A lone tryptophan, set in a strand among acidic residues, marked the binding site on the target, the ferredoxin subunit of a bacterial bifunctional 3-phenylpropionate/cinnamic acid dioxygenase.

Target sequence: MLRACTVDELPPGESVRIAGPEPIAVFNADGELYAIGDTCSHQDASLADGWLEGCFVECPLHAALFDLRTGLPSCLPAKEAVRTYEVRVEAGVIYVLAEAAGRAEDAA

Starting minibinder, 71 residues: QMLLETFRFRIIDKKGEERNAILQIWREDDGSYRVKLRSYVEGSPFRRNRQLVAKSYREVRDAIMELIREQ

However plausible, the structures and binding effects described here were computed, not measured.

In the starting model, the binder's fourth strand paired its backbone with target G13 and S15, while its third strand reached target W51 and nearby carboxylates. Each round applied substitutions to the incumbent, the best design so far.

## Round 1: F46->I

Binder F46, in the loop before the fourth strand, nestled against target C5, E9, L10 and V16. With isoleucine there, the design was predicted to bind more weakly. No reliable pose emerged, but a smaller, branched side chain probably covered this largely nonpolar patch less well.

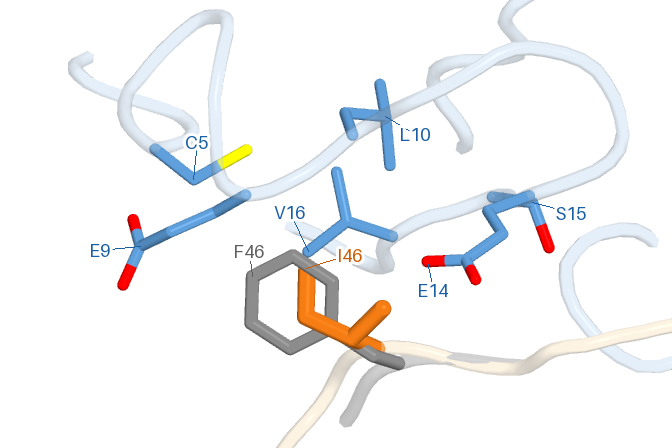
F46->I beside target C5, E9, L10 and V16, with the old side chain gray, the new one orange and target residues blue. These views use one predicted model apiece and draw its polar contacts as dashes; the description keeps to bonds found in a majority of the models.

## Round 2: K36->Y and R47->Y

Binder K36 lay against target W51 and formed a salt bridge with E58; binder R47 bridged to target D49, touched A48 and bonded to the S15 backbone. The double tyrosine variant was predicted to bind far more weakly and could not be placed confidently. Losing positive charge at an acidic site was a likely cause, though neither substitution was tested alone.

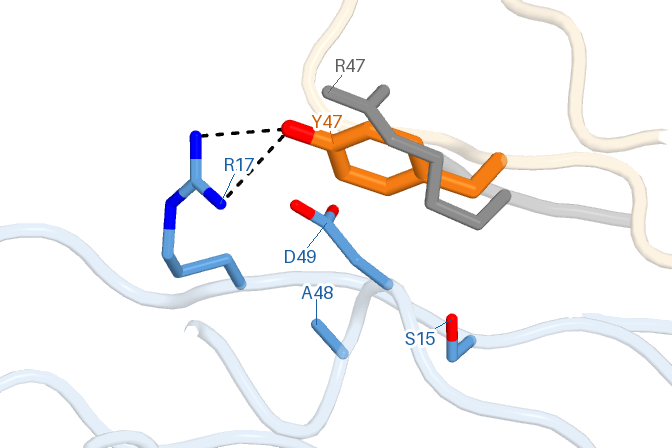
R47->Y near target S15, A48 and D49.

## Round 3: F46->R

Arginine replaced the binder ring that covered target C5, E9, L10 and V16. Predicted binding was far weaker, with no dependable pose. Even with target E9 nearby, the patch presumably offered too little compensation for stripping water from a charge.

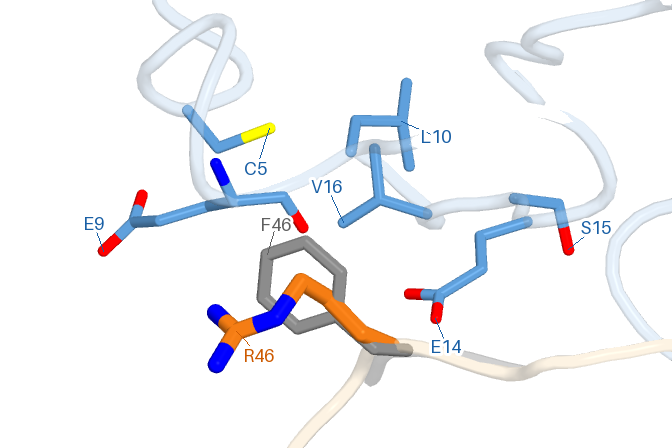
F46->R among target C5, E9, L10 and V16.

## Round 4: P45->W and F46->K

Binder P45 touched target V16 and made a backbone hydrogen bond with R17, next to the patch under binder F46. Substituting both gave much weaker predicted binding and an uncertain placement. Lysine may have repeated arginine's problem, while losing proline could have loosened the loop.

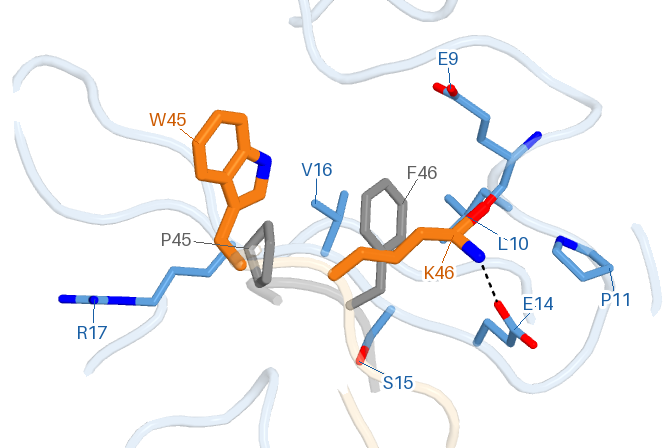
P45->W and F46->K near target L10, V16 and R17.

## Round 5: N49->T

In the fourth strand, binder N49 hydrogen-bonded to the backbones of target G13 and G50. The threonine variant was predicted to bind about as tightly and was not adopted. It retained the pairing with target G13, bonded further to that backbone and touched W51, suggesting that another small, neutral, polar residue could serve.

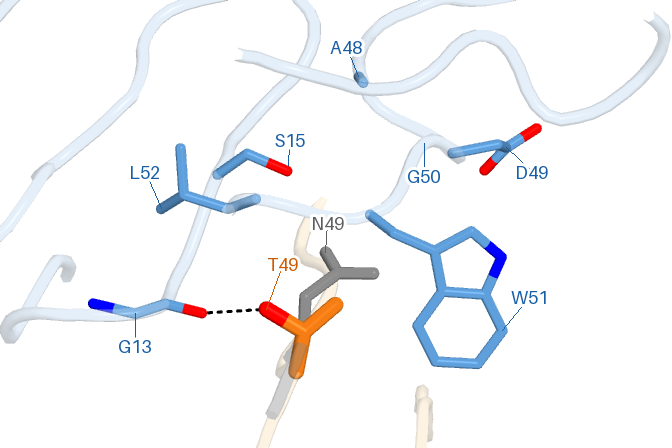
N49->T near target G13, G50 and W51.

## Round 6: R47->N

This substitution removed the fourth-strand arginine that lay along target A48 and D49 and paired with the latter's charge. The design was predicted to bind more weakly. Asparagine kept the backbone bond to target S15 and hydrogen-bonded to D49 and the A48 backbone, but neutral bonds apparently could not replace a salt bridge and a long side chain's packing.

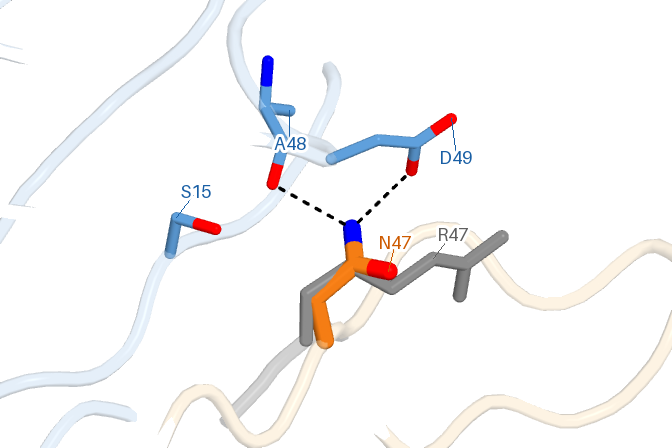
R47->N beside target S15, A48 and D49.

## Round 7: R48->P and Q51->H

Binder R48 formed a salt bridge with target E14, while binder Q51 bonded to the target's L52 backbone and touched E53. Together the substitutions gave far weaker predicted binding, without a trustworthy pose. Proline lacks an amide hydrogen and may have distorted the fourth strand, although histidine could also have contributed.

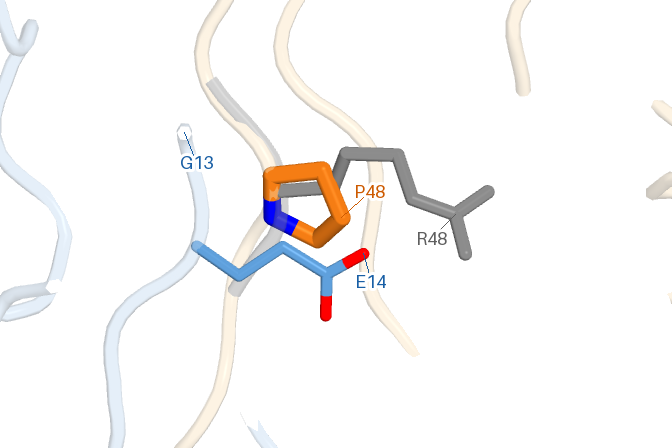
R48->P near target G13 and E14, with the variant laid onto the earlier design's pose.

## Round 8: K36->L

Leucine replaced the third-strand lysine that contacted target W51 and E58. This variant was predicted to bind more weakly, and its placement was unresolved. Leucine could in principle lie against a tryptophan, so the missing charge or shorter reach seemed the likelier cost.

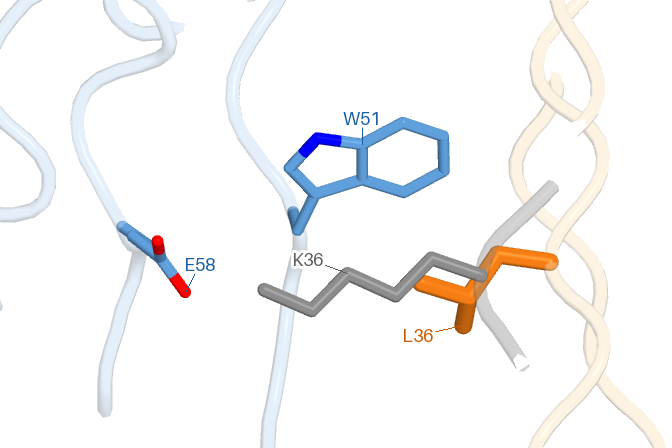
K36->L beside target W51 and E58.

## Round 9: K36->R

Arginine replaced the same lysine, which rested on target W51 and paired with E58. The design was predicted to bind more tightly and became the incumbent.

Binder R36 kept those partners. Elsewhere, binder N49 gained contact with target W51 and a bond to the A48 backbone, while binder Q24 left the tryptophan. Arginine's flat, charged guanidinium group may have been better suited to meeting a ring and a carboxylate at once.

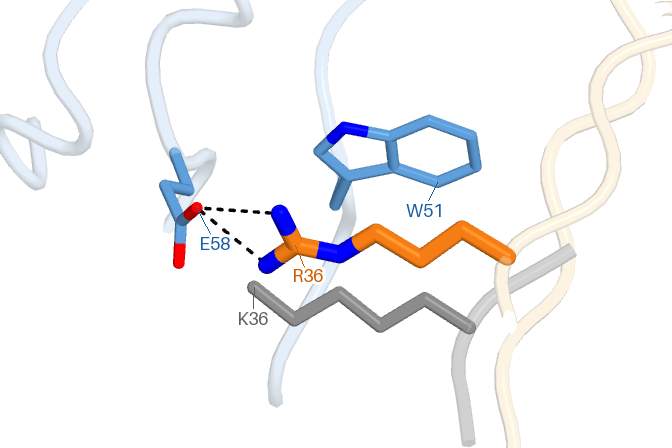
K36->R beside target W51 and E58.

## Round 10: R34->P

Binder R34, also in the third strand, made a salt bridge with target E53. With proline, predicted binding was much weaker. The new residue had no lasting target contact, and binder R50 lost a bond to the target's G13 backbone. Lost charge and a disturbed strand were both plausible causes.

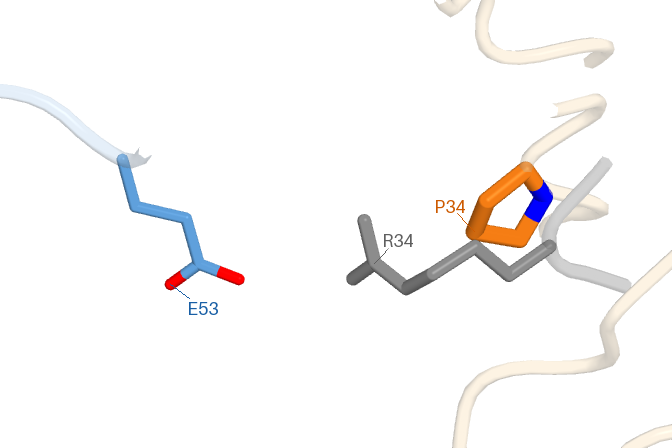
R34->P near target E53.

## Round 11: R48->Y and E59->L

Binder R48 lay against target E14 in a salt bridge, whereas binder E59, in the helix, had no regular target partner. The variant was predicted to bind far more tightly, and both substitutions were carried forward.

Binder Y48 covered target G13 and E14. Binder R19 now bridged to target E14, binder K15 bonded to the target's D8 backbone, and binder N49 paired backbones with target L52. Binder P45 let go of target V16 and R17, as did binder R38 of target D49. Tyrosine may have reseated the strand, while leucine may have stabilized the helix or reduced repulsion from the acidic target; their shares could not be separated.

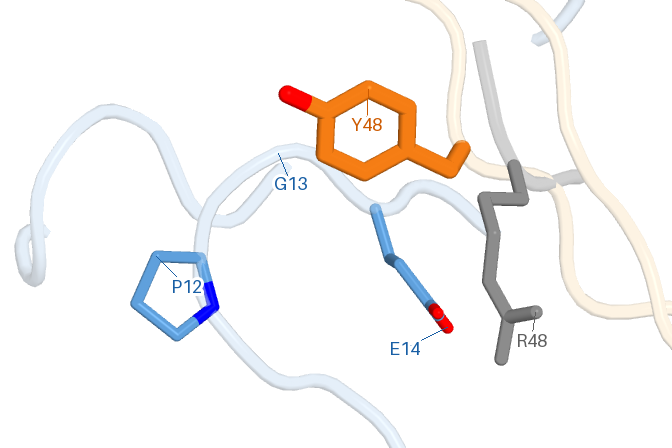
R48->Y beside target P12, G13 and E14.

## Round 12: R50->W

In the new incumbent, binder R50 formed a salt bridge with target D30 and leaned on L52. Tryptophan made predicted binding far weaker. It spread over target G13, A29, D30, L52, E53 and G54, but the salt bridge vanished, as did binder Q51's hydrogen bond to target E53. Broader contact apparently could not compensate, even with binder E70 no longer near the like charge of target D30.

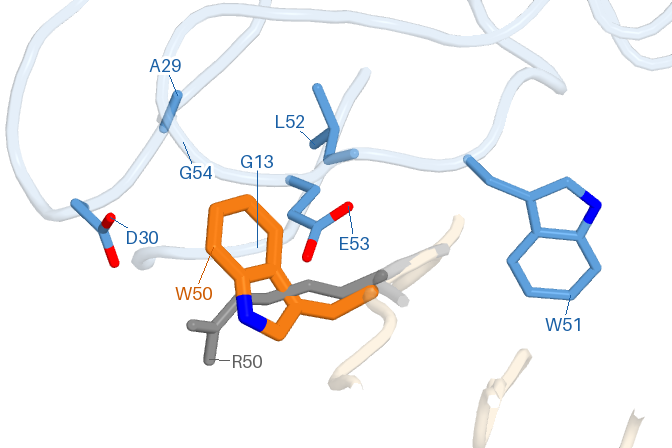
R50->W among target G13, D30, L52 and E53.

## Round 13: N49->F

Binder N49 now paired backbones with target G13 and L52 and touched W51. The phenylalanine variant was predicted to bind much more weakly. It pressed against those residues but lost the backbone bond to target L52, and binder K15 and R19 lost their links to target D8 and E14. The bulky ring probably shifted the strand.

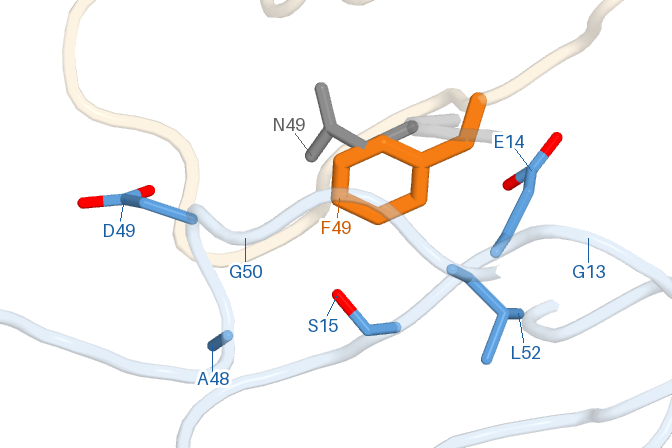
N49->F near target G13, G50 and L52.

## Round 14: Q24->R and V53->I

Binder Q24, in the second strand, no longer had a consistent target contact, and binder V53 only grazed target E53. The substituted design was predicted to bind more weakly. Arginine found no steady partner and isoleucine still just brushed target E53, so the contacts did not explain the result.

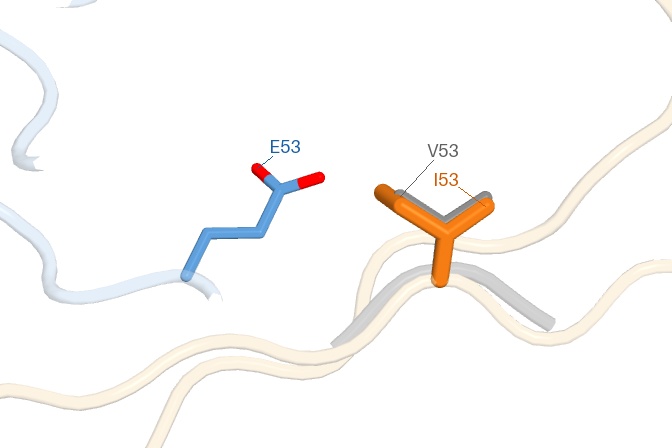
V53->I near target E53.

## Round 15: R50->Y

Tyrosine replaced the binder arginine that engaged target D30 and L52. Predicted binding was much weaker. Tyrosine hydrogen-bonded to target E14 instead, while binder Q51 lost its backbone pairing with target L52, its packing against E53 and its bond to E58. New contacts from binder P45 and N49 seemingly fell short. As with tryptophan, the missing salt bridge was a likely cause.

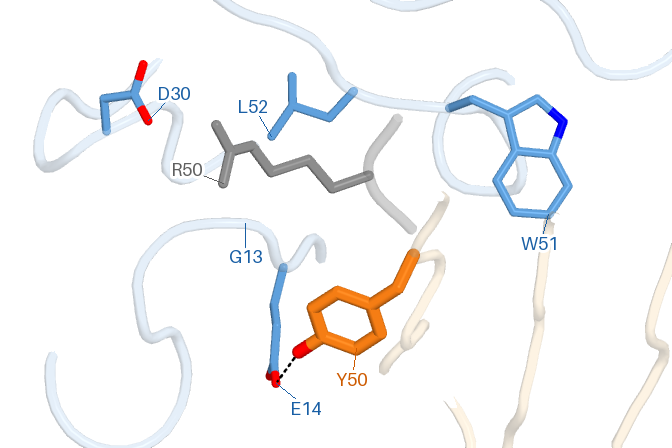
R50->Y near target E14, D30 and L52.

## Round 16: N49->D

Aspartate replaced the binder asparagine lying between the backbones of target G13 and L52. The design was predicted to bind far more weakly and yielded no convincing pose. Since the side chains were nearly the same size, the likely problem was a negative charge, without an amide donor, near backbone carbonyls and target D49.

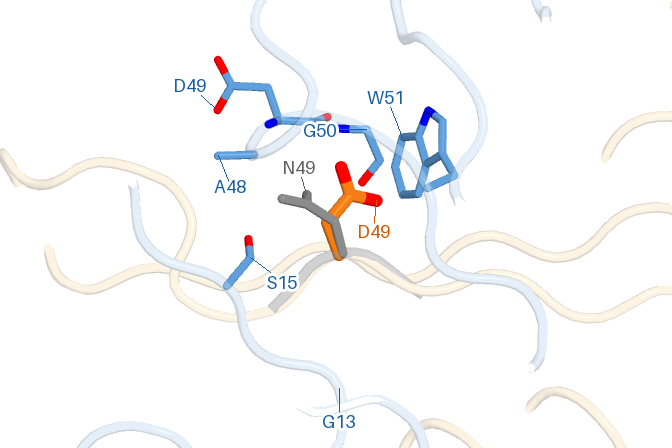
N49->D near target G13, D49 and W51, with the variant laid onto the earlier design's pose.

## Round 17: R38->W and Y48->N

Binder R38 rested on target W51, and binder Y48 on target G13 and E14. Changing both gave much weaker predicted binding. Binder W38 still met target W51, and binder N48 touched and bonded to target E14 but left G13. Binder N49 lost its pairing with target G13 and bonded to the D49 backbone. Either the lost charge or the lost tyrosine could have been responsible.

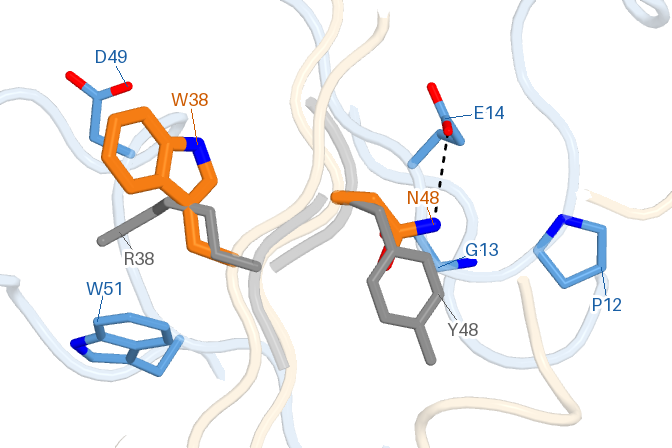
R38->W and Y48->N near target G13, E14, D49 and W51.

## Round 18: N49->L and E70->F

Binder N49 linked target G13 and L52, while binder E70, in the helix, sat near the similarly charged target D30. This variant was predicted to bind far more weakly. Binder F70 made no stable target contact. Binder L49 touched target F27, G50 and L52 but kept only the G13 backbone pairing, and binder K15 and R19 again lost their partners. The resemblance to round 13 pointed toward leucine, without isolating it.

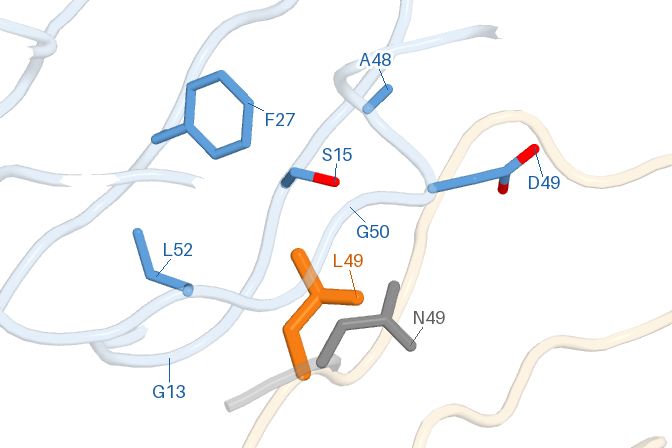
N49->L among target G13, F27, G50 and L52.

## The resulting design

The best design came from round 11. It carried K36->R, R48->Y and E59->L, had a confidently modelled interface and was predicted to bind far more tightly than the start.

Final sequence: QMLLETFRFRIIDKKGEERNAILQIWREDDGSYRVRLRSYVEGSPFRYNRQLVAKSYRLVRDAIMELIREQ

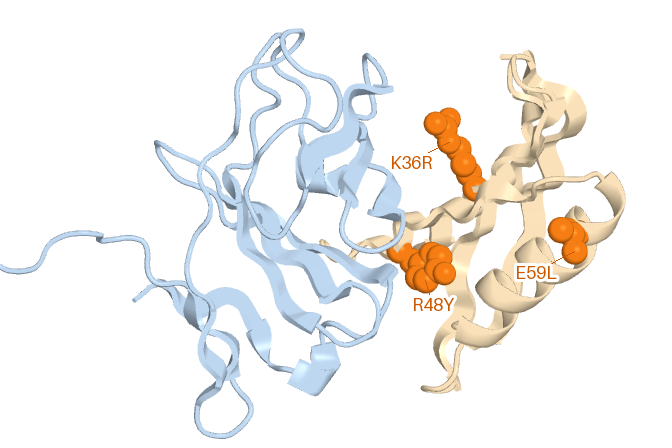
The final complex, with the target pale blue, the binder pale orange and side chains that differ from the start as orange spheres.

## What the predictions favored

The predictions favored a binder strand whose positions 47, 49 and 51 paired with the backbones of target S15, G13 and L52. Binder position 49 suited a small, neutral, polar residue: asparagine, or threonine in the starting design. Aromatic rings fitted at binder 46, on the patch around target L10 and V16, and at binder 48, over target G13 and E14, though tyrosine arrived only alongside E59->L.

Around this core, they favored arginines at binder 34, 36, 47 and 50, facing target E53, E58, D49 and D30 respectively, with binder R36 and R38 against target W51. They argued against neutralizing those salt bridges, putting proline in the contacting strands, placing positive charge at binder 46, or introducing a bulky nonpolar or acidic side chain at binder 49.